# A three-helix minibinder against a DUF86 domain-containing protein

The target, a DUF86 domain-containing protein from Bacillota (possibly a single domain of it): MVNYIILNRSEKIDRALNRVYEVYDNDPSNLDDYTKQDSIILNIQRACEATIDLAMHIVAGKVMFKSEE

The 94-residue starting minibinder: LVEAIDELYDAAKRSTQIDEDFKGGLLSDDEYLREVREVADALDTILAELKAVIFRLVVVFGRRKGLSDEEVEAIYQGHVAAINRKFAAFRAAV

Predicted structure:
Amino acid sequence: MVNYIILNRSEKIDRALNRVYEVYDNDPSNLDDYTKQDSIILNIQRACEATIDLAMHIVAGKVMFKSEE
Amino acid sequence: LVEAIDELYDAAKRSTQIDEDFKGGLLSDDEYLREVREVADALDTILAELKAVIFRLVVVFGRRKGLSDEEVEAIYQGHVAAINRKFAAFRAAV
């Protein structure tokens, strides 16, 4: 059975990072646009949090035994 | 920026692959732990780079708005506090 939680979190990360790509558009001048700045910051933040959440979810069931050590 | 984004995506994929491999019996406990720690080390570097990008953007925003250095720092911390807290918990777990 595929772990749907992991797949769903991976899709959230991908969506956030694609949004950063779209807004930044490899043009540093987009960083000066207030609306674009907000979108880039928010989506970077969301992607970071989601990636950490994914990594933590994966290890939580296994690393719980290590934490008890 | 683009490079750090790619690295974050790769770290997420590595985490998923590690989980699948361990559940499939392809990784010993030692191999699993080593791979998880490698992801944690990579994330440390990647998150530092992404937080630096966030900081630079907040500084640019603050300079245009005439914000003090203290106001800029407060805004930056508002964006990264959860990142810092979550990563610290993850790092302690591995």

The site is almost entirely helical. Target Leu17, Ile44, Ala47, Cys48 and Ile52 form a nonpolar middle. At one end, target Tyr21, Tyr24 and Leu31 lie near the polar Asp32 and Gln37; at the other, target Ile58 and Val59 lead toward Lys62, Phe65 and Lys66.

All structures and outcomes here are computed rather than measured, with effects on binding inferred from the interfaces of modelled complexes. Each variant is made from the running best and compared with it. Residues belong to the binder unless identified as the target's.

## 1. Y32F/L57I

Y32F/L57I comes out ahead of the starting design in the prediction and becomes the running best. Without the hydroxyl, Phe32 still rests against target Lys62 and also reaches target Ile58. Ile57 keeps leucine's contacts with target Leu31, Ile40 and Ile41 and adds target Gln37. Elsewhere, Asp29 gains a salt bridge to target Lys66, while Lys86 loses one to target Glu49. Broader packing may explain the gain, though neither mutation is tested alone.

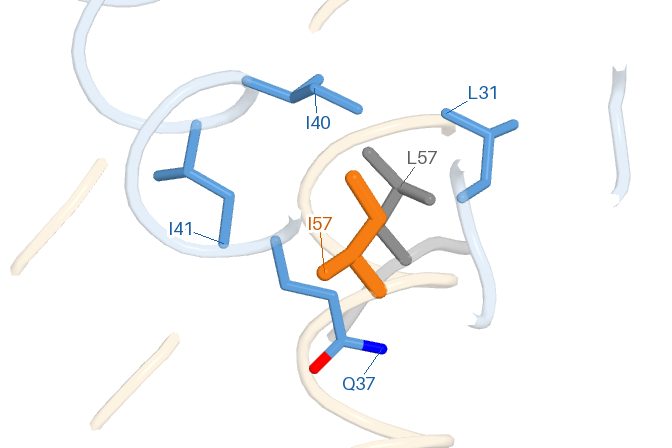
L57I beside target Leu31, Gln37, Ile40 and Ile41, with the old side chain gray, the new one orange and target residues blue. These views use one predicted model apiece and draw its polar contacts as dashes; the text follows the consensus of the predictions, so the two can differ.

## 2. L8Y/L33E

With L8Y/L33E, predicted affinity falls, and the pair is dropped. Leu8 sits against target Ala47, Cys48 and Thr51; tyrosine keeps these neighbours and extends to target Ile13. A rigid ring with a polar tip may suit this largely nonpolar patch less well despite its reach. Position 33 only grazes target Lys62 as either leucine or glutamate, but its new charge could also matter.

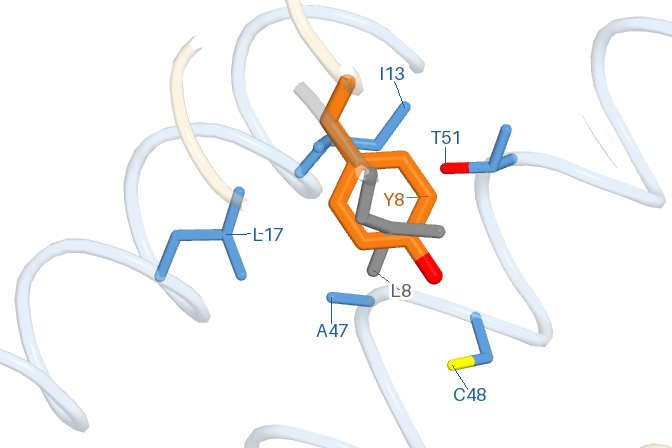
L8Y among target Ile13, Leu17, Ala47, Cys48 and Thr51.

## 3. I5L/F61Q

Predicted affinity rises with I5L/F61Q, and both mutations are carried forward. Leu5 covers target Leu17, Val20 and Tyr21 just as isoleucine does. Phe61 hardly meets target Gln37, whereas Gln61 lies against it and hydrogen-bonds to both it and target Asp38. Matching an amide to this polar edge is a plausible source of the gain, although a better fit at position 5 may contribute.

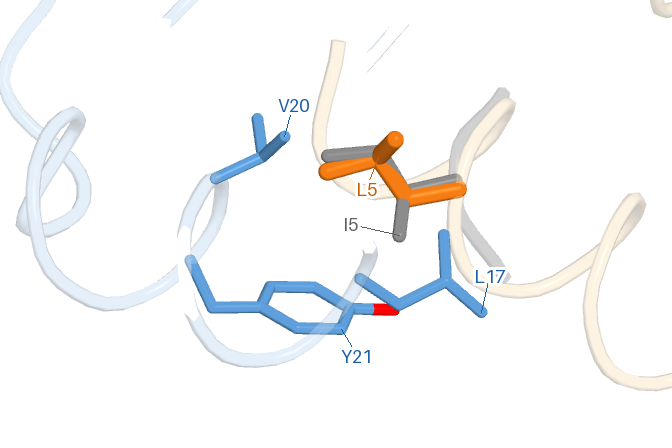
I5L against target Leu17, Val20 and Tyr21.

## 4. Y9V/H79F

Y9V/H79F comes out behind in the prediction and is set aside. Val9 retains tyrosine's contact with target Leu17 using a much smaller side chain. Phe79 keeps the packing against target Ile41 and the backbone hydrogen bond with target Gln45, but cannot make histidine's additional hydrogen bond to that glutamine. The cost could lie in reduced bulk at position 9 or reduced polarity at position 79.

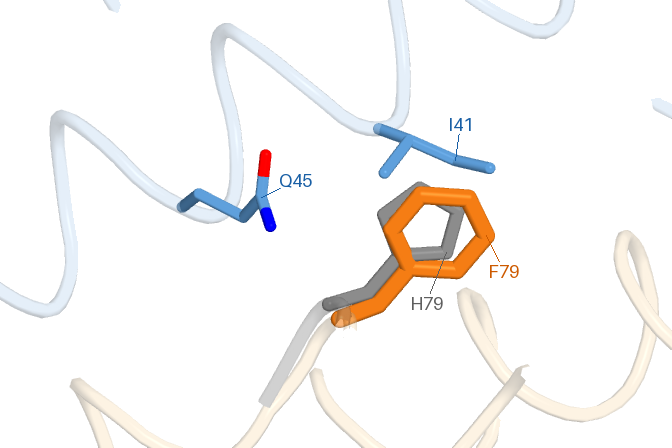
H79F beside target Ile41 and Gln45.

## 5. L8M/R56P

L8M/R56P leaves predicted affinity about level, so the running best stands. Flexible Met8 preserves leucine's contacts and adds target Leu17. Pro56 gives up arginine's packing against target Leu31 and its salt bridge to target Asp32, and proline generally strains a helix. A gain and a loss may cancel, or both effects may be small.

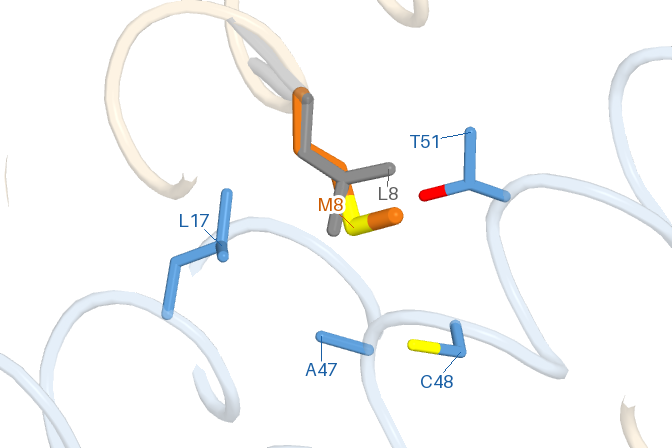
L8M among target Leu17, Ala47, Cys48 and Thr51.

## 6. L1A/D19P

Predicted affinity falls with L1A/D19P, and neither mutation is kept. Ala1 still touches target Tyr24, and Pro19 still touches target Ile58, so the contacts at these positions do not explain the result. Alanine offers the aromatic ring less surface than leucine, and proline removes a backbone hydrogen-bond donor from helix 1; either could be responsible.

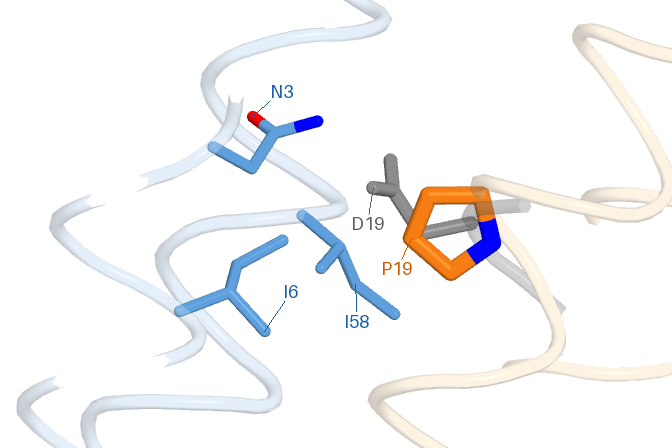
D19P near target Asn3, Ile6 and Ile58.

## 7. V36N/V60S

V36N/V60S comes out ahead in the prediction and takes over as the running best. Both valines make only glancing contact with the target. Asn36 settles against target Val59, while the Ser60 hydroxyl hydrogen-bonds to target Asp32 and Gln37, which valine's side chain cannot do. Arg64 also gains a hydrogen bond to target Gln37. As in variant 3, the polar edge seems to reward a polar partner, though Asn36 may share the credit.

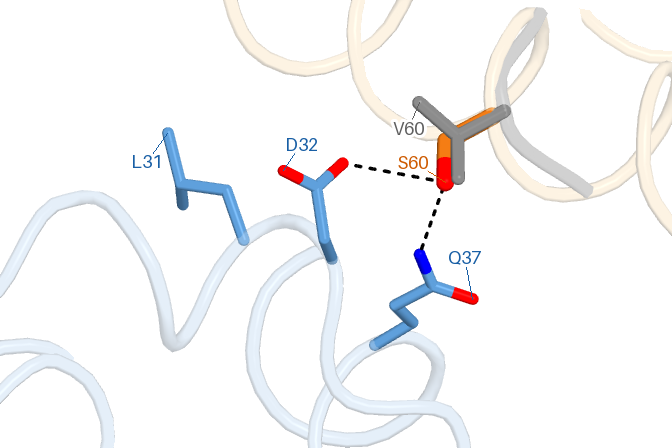
V60S beside target Leu31, Asp32 and Gln37.

## 8. L47H/H79K

The prediction is essentially unchanged by L47H/H79K, which is not adopted. His47 lies against target Cys48 and Ile52 as leucine does. Lys79 keeps the backbone hydrogen bond with target Gln45 but loses histidine's other hydrogen bond and its packing against target Ile41 and Gln45. Unless His47 compensates, those His79 contacts appear dispensable.

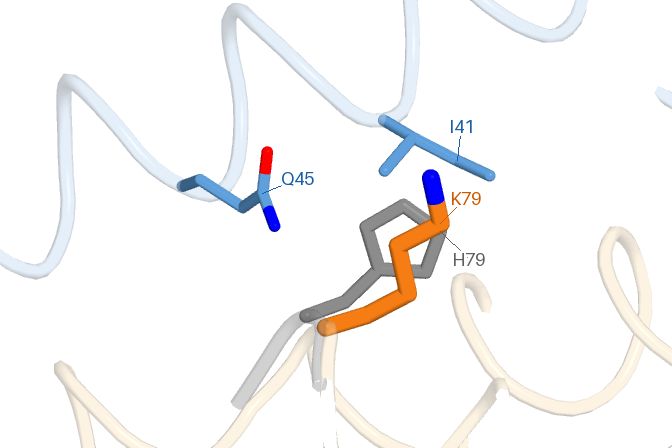
H79K beside target Ile41 and Gln45.

## 9. F32I/H79E

F32I/H79E lowers predicted affinity and is discarded. Phe32 spans target Ile58, Val59 and Lys62, but isoleucine reaches only the lysine. Glu79 preserves the hydrogen bonding to target Gln45 while losing histidine's packing. Lys79 loses that packing too without a net penalty, so suspicion falls on the missing ring at position 32 or on a negative charge in the vicinity of target Glu49.

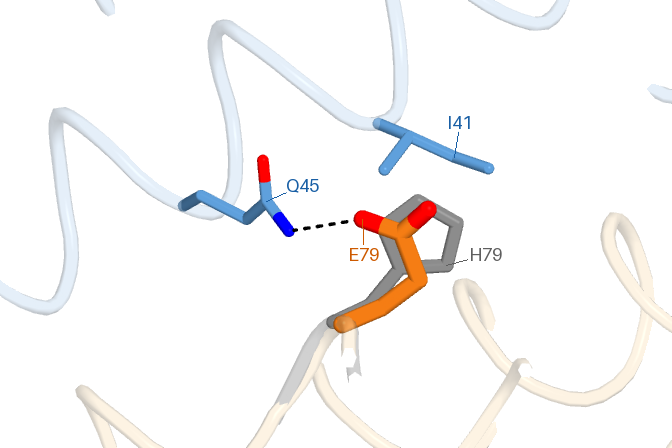
H79E beside target Ile41 and Gln45.

## 10. L50E/I57N

L50E/I57N comes out far behind in the prediction, leaving the running best in place. Ile57 contacts target Leu31, Gln37, Ile40 and Ile41, and asparagine retains only the last. Glu50 keeps leucine's contact with target Cys48 and adds target Ile44, but brings a carboxylate onto nonpolar surface. Val53 and Arg56 also lose their packing against target Leu31. Lost hydrophobic cover and the cost of stripping water from a charge are both likely causes.

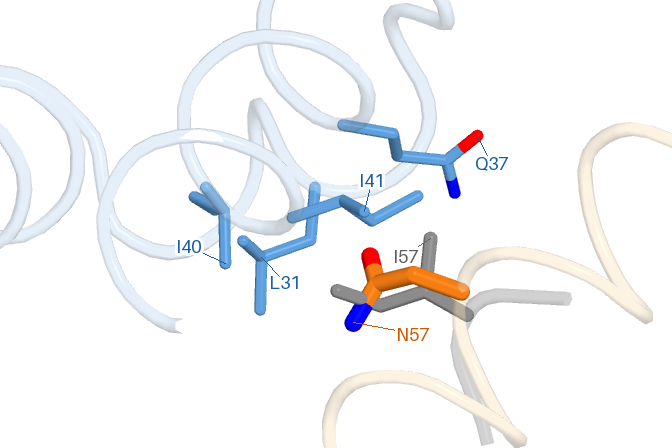
I57N beside target Leu31, Gln37, Ile40 and Ile41.

## 11. F22L/F87L

Predicted affinity holds roughly steady with F22L/F87L, and the running best keeps both phenylalanines. Leu22 stays against target Lys62 but gives up the contact with target Phe65. Either residue at position 87 only brushes target Ile52. The pairing of aromatic rings at this end of the site seems to add little.

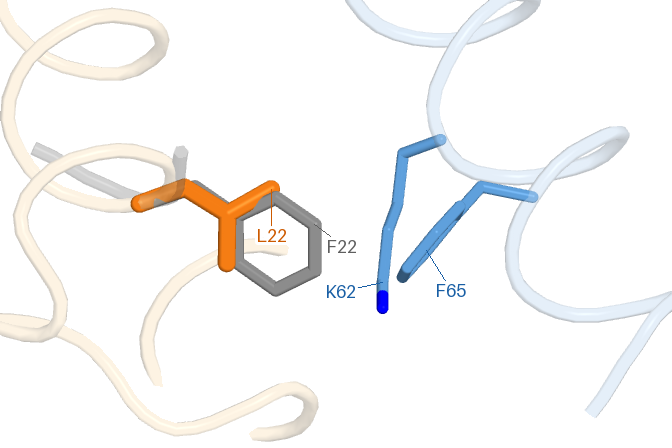
F22L near target Lys62 and Phe65.

## 12. L1E/L47V

With L1E/L47V, predicted affinity falls sharply, and the variant is dropped. Leu1 lies against target Tyr24, which glutamate scarcely contacts. The shorter Val47 loses target Cys48 and only skims target Ile52. Arg56 and Ser60 also lose their polar links to target Asp32. Since histidine maintains the packing at position 47 in variant 8, reach may matter there, but the effect cannot be separated from that of Glu1.

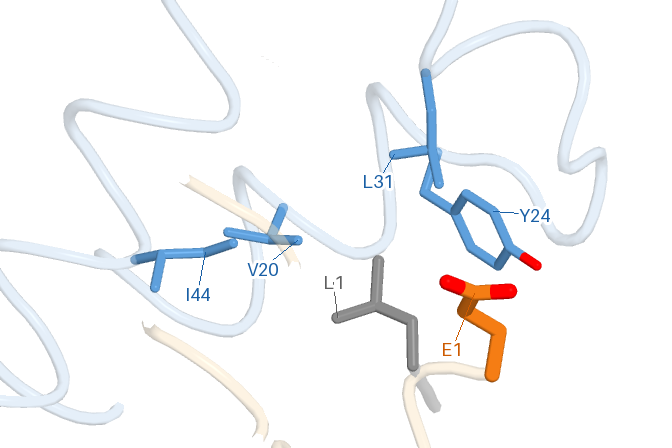
L1E near target Val20, Tyr24, Leu31 and Ile44.

## 13. D19Y/A89E

D19Y/A89E finishes about even in the prediction and is not carried forward. Asp19 touches target Ile58, and tyrosine adds target Val2, Ile6 and Phe65. Position 89 remains at the fringe of target Met56. The added contacts bring no evident benefit, perhaps because they lie at the rim of the site.

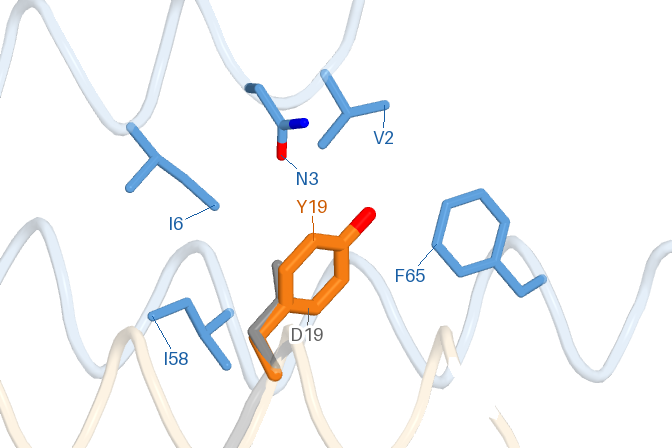
D19Y among target Val2, Asn3, Ile6, Ile58 and Phe65.

## 14. L1Y/D6F

L1Y/D6F lands far behind the running best in the prediction and is set aside. Tyr1 keeps leucine's contact with target Tyr24 and reaches target Leu31. Asp6 hydrogen-bonds to target Tyr21, whereas Phe6 finds no lasting partner. Losing that polar anchor is a plausible cost, although the larger ring at position 1 may also fit poorly.

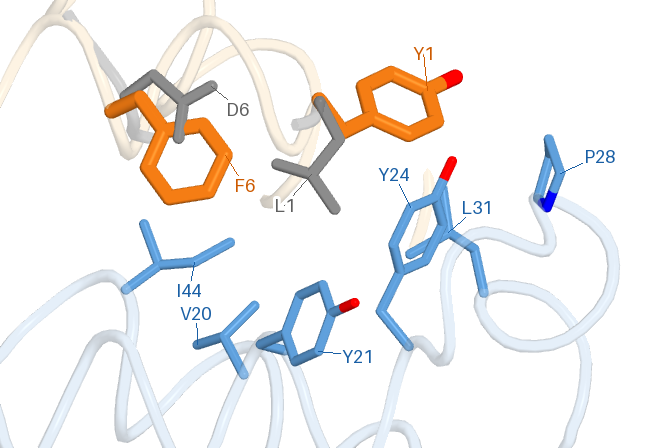
L1Y/D6F with target Val20, Tyr21, Tyr24, Pro28, Leu31 and Ile44.

## 15. L1Y/R56E

Predicted affinity falls steeply with L1Y/R56E, so neither mutation is retained. Tyr1 again touches target Tyr24 and Leu31. Glu56 loses the salt bridge to target Asp32 and most contact with target Leu31. Pro56 also lacks these interactions, with no net penalty in variant 5, so their loss alone may not be the cause. Glutamate may repel target Asp32, and Tyr1, shared with variant 14, is also suspect.

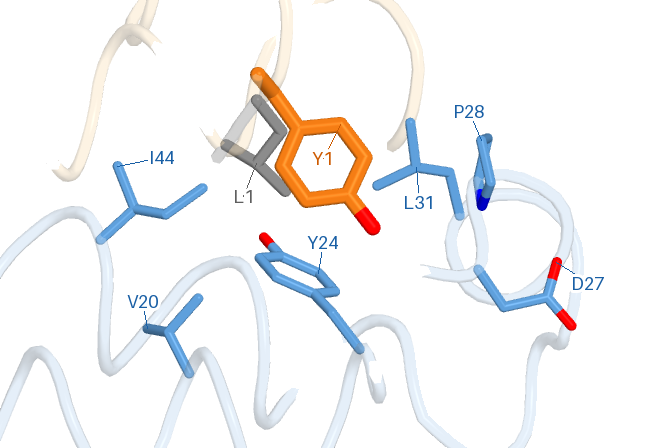
L1Y near target Val20, Tyr24, Asp27, Pro28, Leu31 and Ile44.

## 16. L8Y/V94L

L8Y/V94L comes out far behind in the prediction and is not kept. Tyr8 retains leucine's neighbours and adds a hydrogen bond to the backbone of target Cys48, while Leu94 touches target Val59 as valine does. In helix 3, His79 loses packing and a hydrogen bond with target Gln45, and Ala82 loses target Glu49. Together with variant 2, this suggests that a ring at position 8 disturbs how the binder sits.

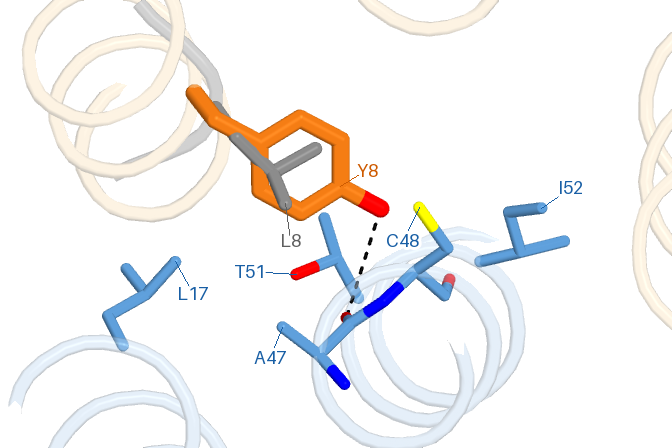
L8Y among target Leu17, Ala47, Cys48, Thr51 and Ile52.

## The resulting design and what the target favors

The best design overall is variant 7, which carries I5L/Y32F/V36N/L57I/V60S/F61Q. Its interface is modelled with confidence, and its predicted affinity is far above that of the start.

Its sequence: LVEALDELYDAAKRSTQIDEDFKGGLLSDDEFLRENREVADALDTILAELKAVIFRIVVSQGRRKGLSDEEVEAIYQGHVAAINRKFAAFRAAV

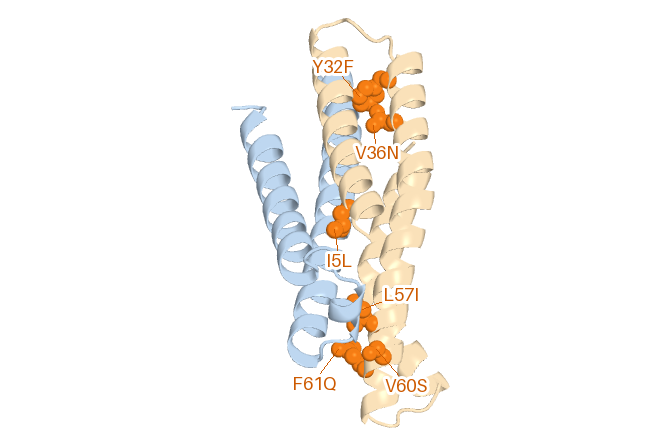
The whole final complex, with the target pale blue, the binder pale orange and the side chains that differ from the start as orange spheres.

The predictions favor a nonpolar middle with polar partners at its edge, although paired mutations make each single preference an inference. Medium-sized aliphatic side chains carry the core: Leu5 against target Leu17, Val20 and Tyr21; Leu8, Leu47 and Leu50 around target Cys48; and Ile57 against target Leu31, Ile40 and Ile41. Leu1 covers target Tyr24 at one end, and the Phe32 ring spans target Ile58, Val59 and Lys62 at the other. Hydrogen-bonding side chains, Ser60 and Gln61, suit the edge formed by target Asp32, Gln37 and Asp38, while Asp6 pairs with target Tyr21.

Methionine at 8, leucine at 22, histidine at 47 and lysine at 79 appear tolerated in the pairs tried. The predictions argue against tyrosine at 1 or 8, shorter side chains at 1, 32 or 47, acidic residues at 1, 50 or 56, and asparagine at 57. They favor side chains whose shape and polarity match the local surface over those that simply touch more of it.